# Meeting a mixed surface: a nanobody on a DUF192 domain

Some binding sites offer one deep greasy pocket, and the design problem is mostly to fill it. This one is patchier. The target, a DUF192 domain-containing protein from Actinomycetes, presents a short stretch of helix beside several loops. Greasy side chains sit close to polar and positively charged ones, and glycine-containing loops leave backbone exposed. A binder has to cover the greasy spots without stranding polar groups, and also satisfy some of that backbone.

The binder is a nanobody, a single antibody domain that reads its target mainly through three loops, CDR1, CDR2 and CDR3. Nothing described here has been made or tested in a laboratory: the structures and the binding effects are all computed predictions.

Target sequence: MKLHNGRGWLKKDGTRIAPLEVAASHKKRTRGLLGRNGVEGAFLISPCSGVHTFQMRFPLDVAYLDRSWTVIAIVRMKRNRLGRNRLRARHVLEAEWGALERWGVSRGDRLEIEYDATR

Starting nanobody: DVQLQESGGGLVQAGGSLRLSCAASGSITDSTPLGWWRQAPGKEREFVARIMRSGSTGLADSVKGRFTISIDSAENTLALQMNRLKPEDTAVYYCFAFLFRNYWGQGTQVTVSS

This is the structural model for those sequences.
């Protein structure tokens, strides 16, 4: 499935669990959440297999997802940190500190995305 | 997509200076962190310095006041000026870039003798 920039919903077990923003273009993927004071919901960077928080204004919850959209790792990252490479990762999901736990997202979960309807 | 090549390592006496360079190529943007990490024998790789092409820099506490990181945009070259070197600075120094994942150079040896 080909991803594109857009907004929608993060889903688990068929249920919408958070609003979603997708960064799929080179420009949006390199920018990430830089320059922002926070994030409402989930921010997906795809394709992507690493994460950094240099120049971030806030700390992050991070989920690494494999090609099957399965959560293979969850880390909490303070600002000005570098994550390690994860060979199986294909997507990176970012959220505010503590959000993944509040949404019930755990390692081994299979996630889905749903784009907002196009008119 | 990023290629990194370090140079400038060598043997230097304590108190001396050394300048490392890293030629970087690939799809690097203003949001791409660049920097230096090092690994001493028997230790984990540790952060030394970073720079964003926008000008923001960061240094490890152990090297503040002694090391300076810079970038020459015209030559796309990352530099680490290392002054007042100590034997504890002995390590392999790796040039580093992040573009959707971590990229590392092959490393250059810095040896500081007493």
């Amino acid at each position: 499935m080909k991803l594109h920039n857009g907004r929608g919903w993060l889903k688990k077990d068929g249920t919408r669990i958070a609003p979603l923003e997708v960064a799929a273009s080179h420009k949006k993927r390199t920018r990430g959440l830089l320059g922002r004071n926070g994030v409402e919901g989930a921010f997906l960077i795809s394709p992507c297999s690493g994460v950094h928080t240099f120049q971030m204004r806030f700390p992050l919850d991070v989920a690494y997802l494999d090609r099957s959209w399965t959560v293979i790792a969850i880390v909490r990252m303070k600002r000005n940190r570098l994550g390690r490479n994860r060979l199986r990762a294909r997507h990176v999901l970012e959220a505010e500190w503590g959000a993944l736990e509040r949404w019930g997202v755990s390692r081994g979960d299979r996630l889905e995305i749903e784009y907002d309807a196009t008119r | 997509d990023v290629q990194l090549q370090e140079s400038g390592g060598g043997l230097v006496q304590a108190g001396g200076s050394l300048r490392l360079s890293c030629a970087a190529s690939g799809s690097i943007t203003d949001s791409t962190p660049l920097g230096w990490w090092r690994q001493a024998p028997g230790k984990e790789r540790e952060f030394v310095a970073r720079i964003m092409r926008s000008g923001s820099t960061g240094l490890a506490d152990s090297v503040k006041g002694r090391f300076t990181i810079s970038i020459d945009s015209a030559e796309n070259t990352l530099a680490l000026q290392m002054n007042r070197l100590k034997p504890e600075d002995t390590a392999v120094y790796y040039c580093f870039a992040f573009l959707f994942r971590n990229y590392w150079g092959q490393g250059t040896q810095v040896t500081v003798s007493s």

Residues are numbered sequentially along each chain as shown. On the target, the helical part of the site includes H26, R29 and T30. The loops contribute P47 to H52, F54 and Q55, and L82 to N85. In each round, mutations are made to the parent, the best design so far.

## The outer edge of CDR3 and the Q55 side of CDR2

What happens if L99, in the binder's CDR3, becomes tyrosine (L99Y)?

Prediction: L99Y is a poorer predicted binder than the parent, so L99 stays. The leucine makes only slight contact with the target's H26 and T30. Y99 forms a hydrogen bond to H26, and neighboring F100 gains a backbone hydrogen bond to the target's S49. These contacts look like gains, so they don't explain the drop.

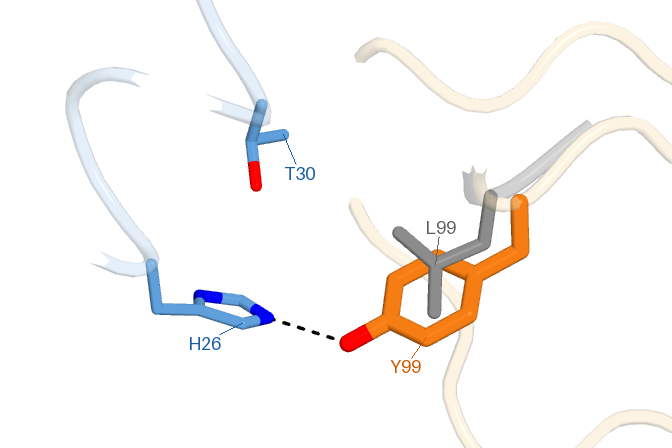
L99Y, with the old side chain in gray, the new one in orange and the target's H26 and T30 in blue. Each close-up shows one of several predicted models, with close polar atoms joined by dashes; the text goes by what most predictions agree on, which may be fewer bonds.

Does it matter if R53, in CDR2, is cut down to serine (R53S)?

Prediction: R53S is predicted to strengthen binding, and it becomes part of the parent. Neither side chain has a steady contact with the target. The visible change is next door, where the binder's M52 now also rests against the target's F54. Perhaps a small neutral residue lets the loop settle better than a long charged one, though that is an inference.

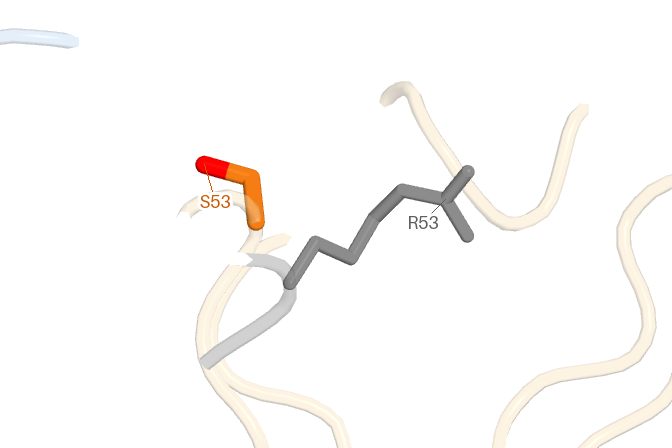
R53S in CDR2, with no target residue close enough to be drawn.

Can S56, at the far end of CDR2, take a negative charge (S56D)?

Prediction: computed binding goes down with S56D, and the serine is kept. S56 hydrogen-bonds to the target's Q55, whereas D56 only grazes it. Losing that polar link plausibly accounts for the decline.

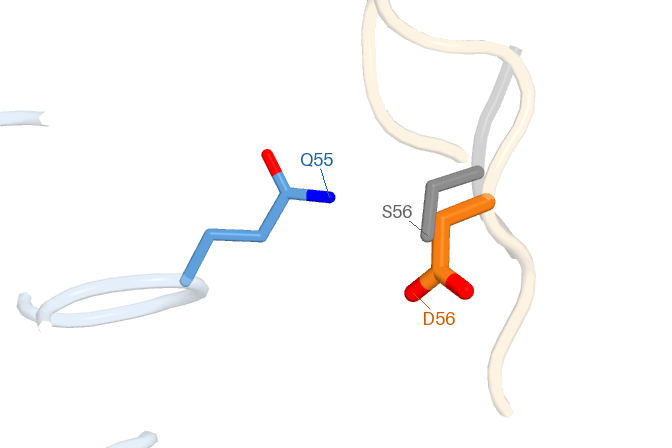
S56D beside the target's Q55.

What if L99 becomes phenylalanine, an aromatic residue without tyrosine's hydroxyl (L99F)?

Prediction: L99F comes out level with the parent, so it is not carried forward. F99 lies against the target's H26 more fully than the leucine did, and F100 again gains a backbone hydrogen bond to S49. The extra contact brings no clear predicted benefit, which suggests that this edge has little to offer.

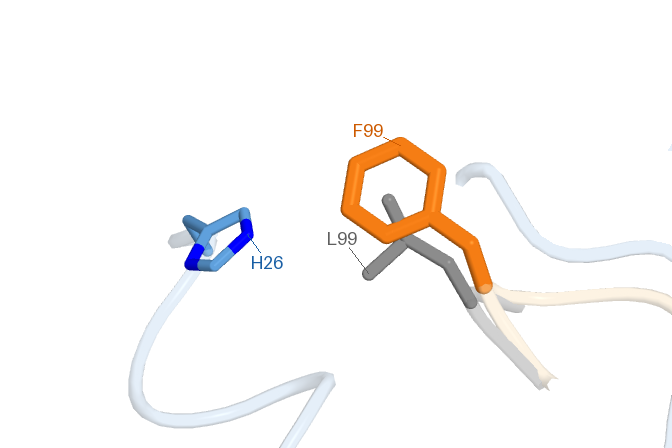
L99F beside the target's H26.

## The middle of CDR3 and its neighboring loops

Can two side chains be trimmed together, T32 in CDR1 and F98 in CDR3 (T32A + F98L)?

Prediction: the pair is predicted to weaken binding severely, and the parent stands. T32 touches the target's T30 and H52 only lightly, while F98 covers G50, V51 and H52. With both changed, the model no longer settles on a reliable arrangement. Leucine is greasy but lacks the flat ring of phenylalanine, a likely factor, though the pair can't assign blame.

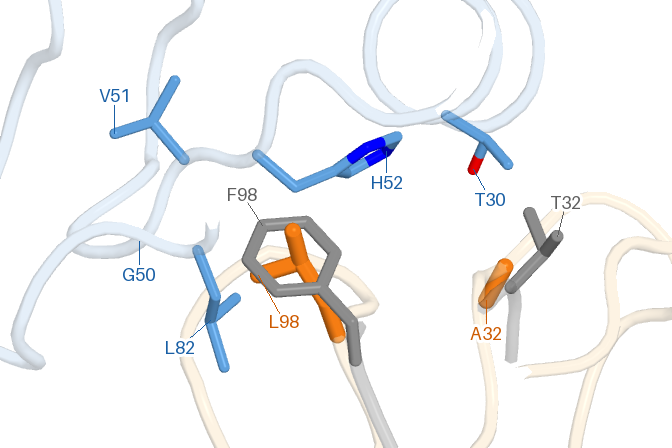
T32A and F98L near the target's T30, G50, V51, H52 and L82.

What follows from changing M52 in CDR2 and N102 in CDR3 (M52S + N102R)?

Prediction: computed binding falls a long way, and neither mutation is kept. M52 packs against the target's F54 and Q55. N102 touches L82 and N85, its side chain hydrogen-bonds to the backbone of G83, and its own backbone bonds to N85. The new complex is not placed with confidence. A long, charged arginine may not fit where a compact asparagine did, but M52S could share the fault.

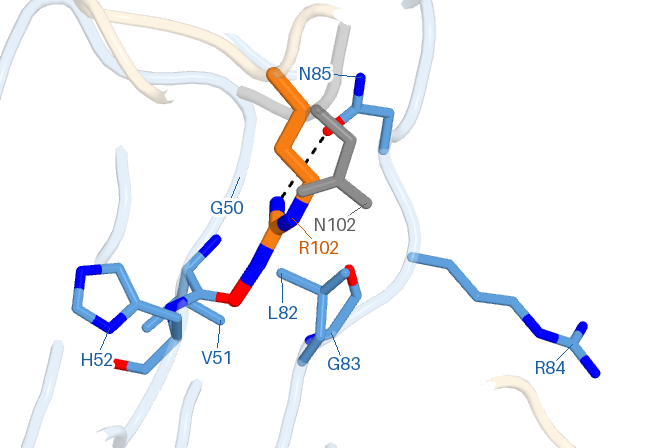
N102R near the target's loop residues G50 to H52 and L82 to N85.

Can phenylalanine move one place along CDR3 (F100Q + R101F)?

Prediction: this is a far poorer predicted binder, and the parent is unchanged. F100 nestles among the target's H26, R29, T30 and C48, and pairs through its backbone with S49 and G50. R101 packs on N85. None of this can be read reliably in the variant. Polar glutamine is probably a weak substitute for an aromatic ring here, although the two changes were not separated.

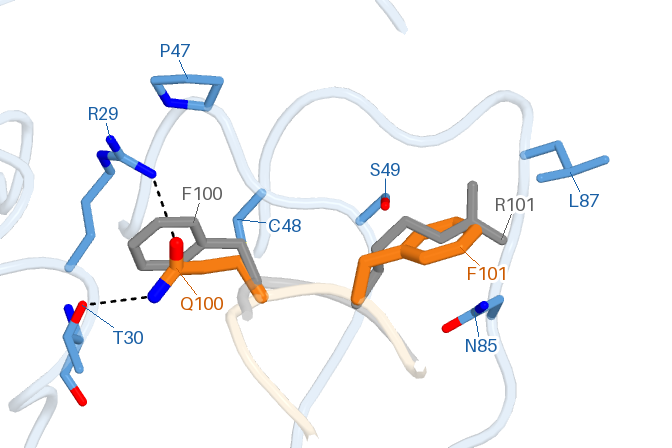
F100Q and R101F near target residues including R29, T30, C48 and N85.

What does proline do at position 98 (F98P)?

Prediction: F98P alone is predicted to weaken binding drastically, so F98 remains. The parent's ring covers the target's G50, V51 and H52, and the variant has no dependable pose. Proline gives up the aromatic surface and also stiffens the backbone. Loss of the ring is the explanation that also fits the earlier leucine result.

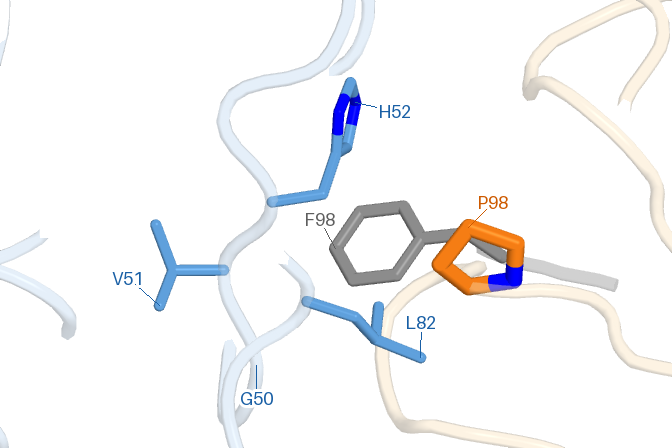
F98P laid onto the earlier design's pose, near the target's G50, V51, H52 and L82.

## Position 100 and the residues around it

Could small or polar residues serve at S54 in CDR2 and F100 in CDR3 (S54D + F100S)?

Prediction: computed binding drops sharply, and both mutations are left behind. S54 has only a light touch on the target's Q55, while F100 fills the space by H26, R29, T30 and C48. The modelled pose becomes unreliable. Serine is far too small to replace that ring, a reasonable inference, but S54D was never tested alone.

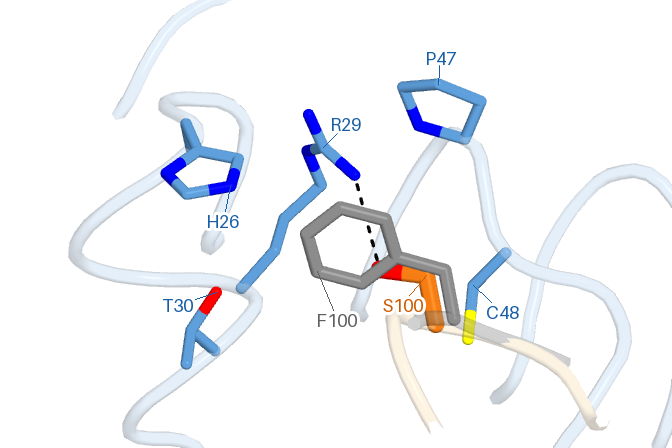
F100S near the target's H26, R29, T30, P47 and C48.

With positive charge nearby on the target, could glutamate work at position 100 (M52Y + S54T + F100E)?

Prediction: the triple mutant is a much poorer predicted binder, and the parent holds. M52 loses its dependable packing on F54 and Q55, S54 its slight contact with Q55, and F100 its broad contact around H26 and R29. Any attraction between E100 and R29 evidently does not rescue the set. Losing the greasy ring is a likely cost, shared with two other changes.

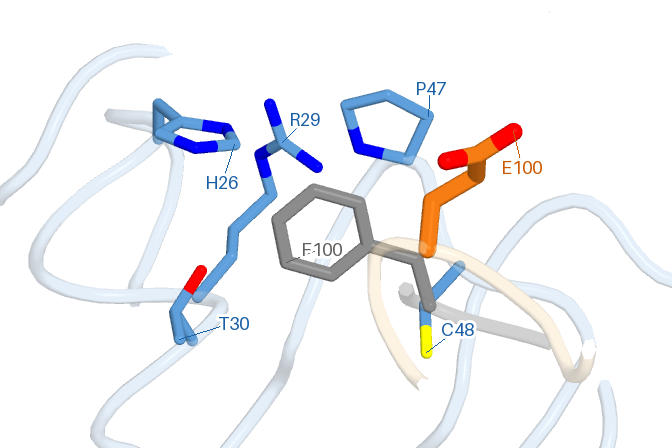
F100E near the target's H26, R29, T30, P47 and C48.

Can flexible, greasy side chains replace their neighbors at positions 98 and 99 (F98L + L99M)?

Prediction: the pair is predicted to weaken binding greatly, so neither is adopted. F98 loses its confident placement over the target's G50, V51 and H52, and L99 its faint contact with H26. Leucine again keeps the greasiness of F98 but not its aromatic face, which may be what counts. The partner mutation leaves some doubt.

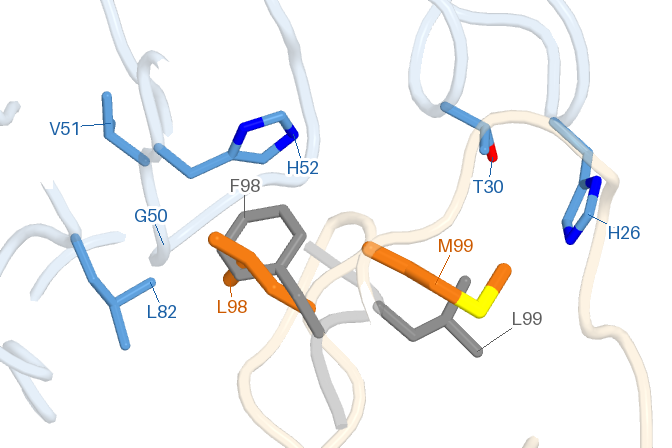
F98L and L99M near the target's H26, T30, G50, V51, H52 and L82.

## From Q55 across to the helix

Does a longer acid suit position 56 (S56E)?

Prediction: S56E is a poorer predicted binder, and S56 is retained. The serine's hydrogen bond to the target's Q55 gives way to a glancing touch from E56. The binder's S54 picks up a bond to Q55, but framework residue W37 loses its packing on the target's L82. The lost contacts fit the decline, and the new bond does not appear to compensate.

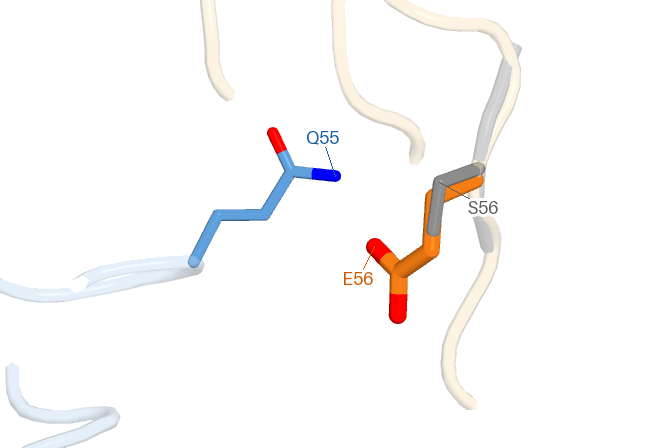
S56E beside the target's Q55.

What if tyrosine is placed at both S56 and F100 (S56Y + F100Y)?

Prediction: computed binding falls steeply, and the parent continues. Y56 packs on the target's Q55 but loses the serine's hydrogen bond, while S54 gains one. Y100 keeps the old packing and backbone pairing and adds hydrogen bonds to H26. On contacts alone this looks respectable, so they do not explain so large a drop.

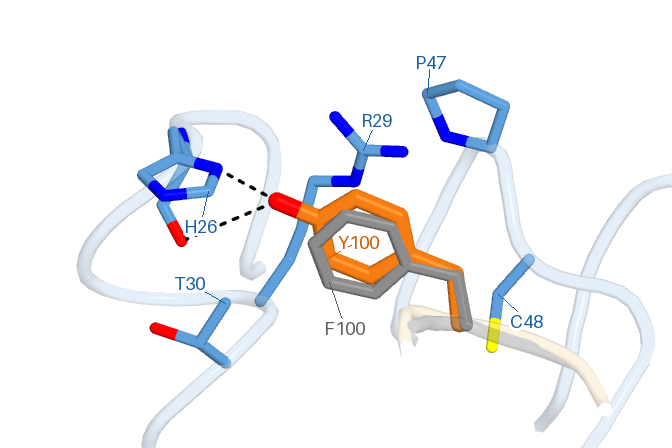
F100Y near the target's H26, R29, T30, P47 and C48.

Can CDR3 take proline at position 96 and a larger ring at position 100 (F96P + F100W)?

Prediction: the pair is predicted to weaken binding heavily, and it is set aside. F96 packs on the target's L82, and F100 sits by the helix and C48. Neither replacement has a trustworthy position. Proline offers less greasy surface to L82, one possible reason, but the larger tryptophan may contribute too.

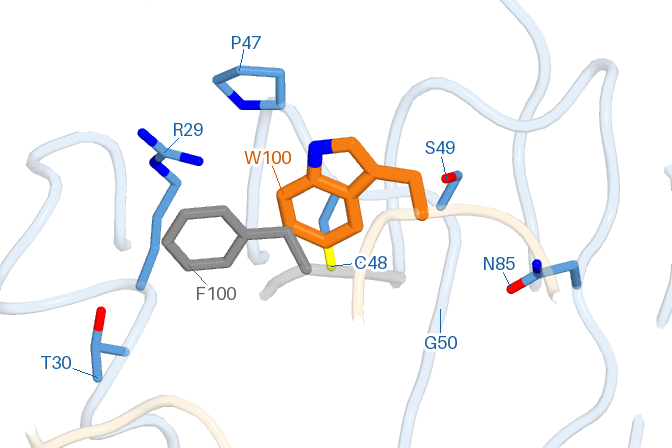
F100W laid onto the earlier design's pose, near target residues including R29, T30, C48 and N85.

## CDR1 and the F54 patch

What do two modest swaps in CDR1 do (T32S + P33V)?

Prediction: the pair is a better predicted binder, and both mutations join the parent. S32 keeps the light contact with the target's T30 and H52, and V33 keeps the proline's packing on H52 and F54. With the contacts unchanged, they cannot explain the gain or say which mutation matters. They do show that compact, greasy valine is compatible with this patch.

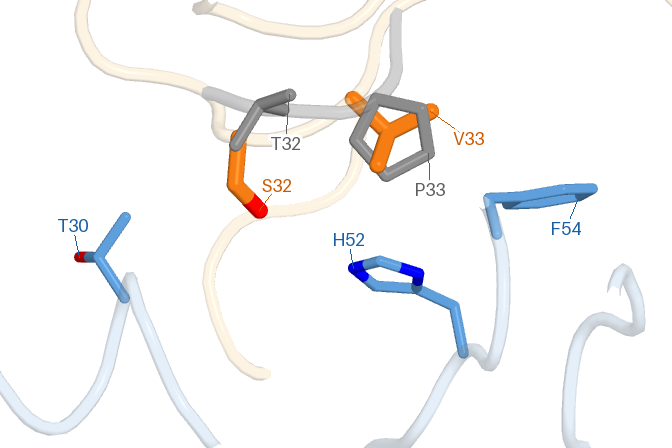
T32S and P33V near the target's T30, H52 and F54.

Can three more aromatic residues be accommodated at once (R50Y + L99F + F100W)?

Prediction: computed binding goes down, and all three are dropped. Y50 keeps the arginine's packing on the target's F54 and adds Q55. W100 keeps the backbone pairing but loses contact with T30, F99 has no steady contact, and S56 loses its hydrogen bond to Q55. The extra bulk may disturb neighboring contacts, though no single change can be blamed.

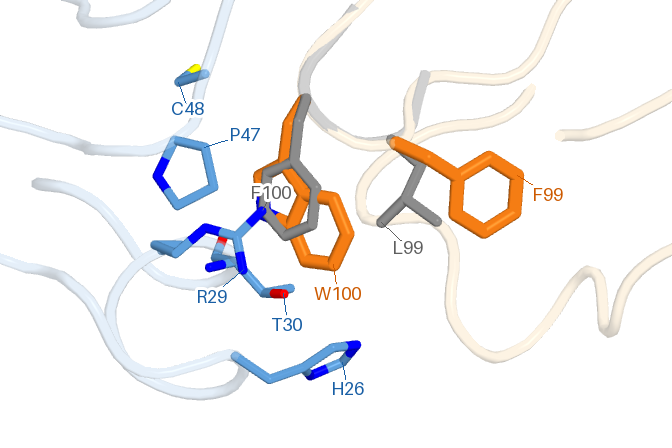
L99F and F100W near the target's H26, R29, T30, P47 and C48.

## The L82 side and the center of CDR3

What if changes are spread across all three loops (T29F + S56D + F96L)?

Prediction: the trio is predicted to strengthen binding, and all of it is carried forward. F29 gains no steady contact. D56 now both hydrogen-bonds to and packs on the target's Q55, unlike in the earlier round where S56D came alone. L96 still packs on L82, as expected of a greasy side chain. Keeping the Q55 bond may help, but the gain belongs to the set.

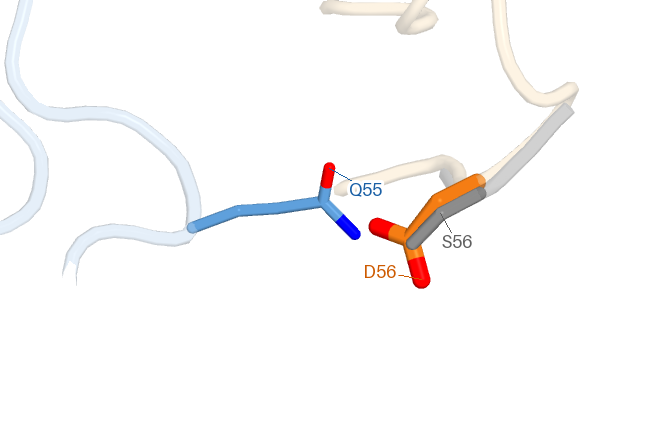
S56D beside the target's Q55.

Can CDR3 become more polar at three positions (F98Q + L99T + R101N)?

Prediction: this is a far poorer predicted binder, and the parent is kept. In this parent F98 reaches L82 as well as G50, V51 and H52. L99 and R101 make only light contacts, the latter with S49, G50 and N85. The variant yields no confident arrangement. Glutamine has no ring to cover the greasy residues, a likely but not isolated cause.

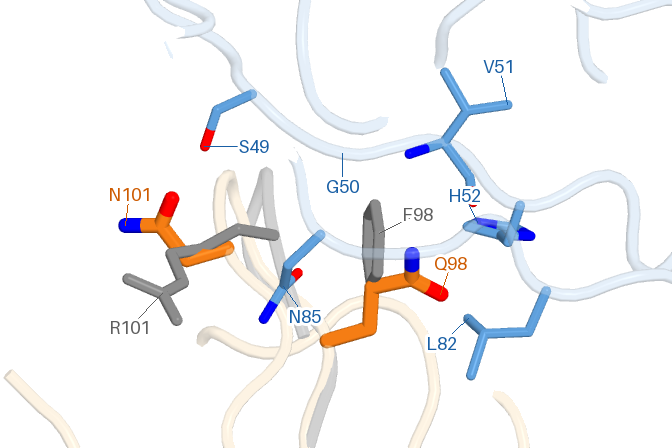
F98Q and R101N laid onto the earlier design's pose, near the target's S49 to H52, L82 and N85.

Can position 96 carry a positive charge (L96R)?

Prediction: L96R alone is predicted to weaken binding severely, so L96 stays. The leucine packs on the target's L82, and that contact can't be placed reliably after the swap. A charged side chain is a poor match for a greasy leucine, which probably explains the loss.

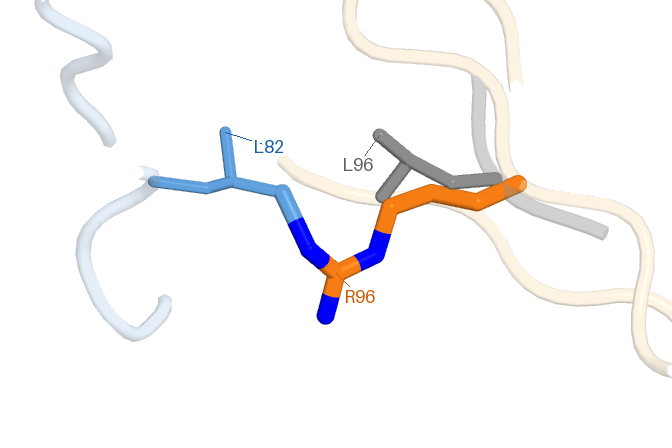
L96R beside the target's L82.

## The design that remains

The best predicted design combines T29F, T32S, P33V, R53S, S56D and F96L. It is predicted to bind far better than the starting nanobody, with a confidently modelled interface.

Final nanobody: DVQLQESGGGLVQAGGSLRLSCAASGSIFDSSVLGWWRQAPGKEREFVARIMSSGDTGLADSVKGRFTISIDSAENTLALQMNRLKPEDTAVYYCLAFLFRNYWGQGTQVTVSS

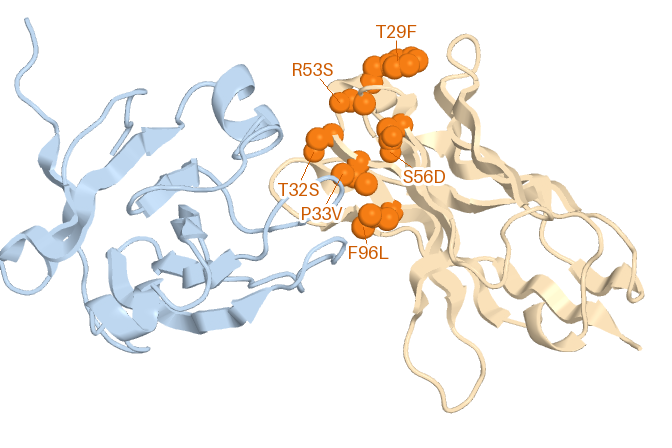
The whole final complex, with the target in pale blue, the binder in pale orange and the side chains that differ from the start as orange spheres.

## What this target wants from a binder

The predictions favor a greasy, largely aromatic CDR3. Position 98 wants phenylalanine over G50 to H52 and L82: proline alone fails badly, and leucine and glutamine fail in combinations. Phenylalanine is also the best choice seen at position 100, beside H26, R29, T30 and C48. Every replacement there scores worse, but always with other mutations present.

Position 96 needs a greasy side chain for L82. Phenylalanine and leucine both serve, while arginine is strongly disfavored. N102 supplies polar contacts to G83 and N85 and is best left alone, although its one replacement came with M52S.

Around F54 and Q55, the predictions favor compact, greasy V33, along with R50 and M52, whose replacements appear only in losing combinations. Position 56 should keep a hydrogen bond to Q55. Aspartate does so in the final design but not when first tried alone, so its value seems to depend on context. In the framework, W37, F47 and W104 add greasy contacts to F54 or L82, and none of them was varied.

Avoid charge against L82, and avoid giving up the rings in the middle of CDR3. Be wary, too, of counting contacts: some variants gain them and still rank lower, while R53S helps without touching the target itself.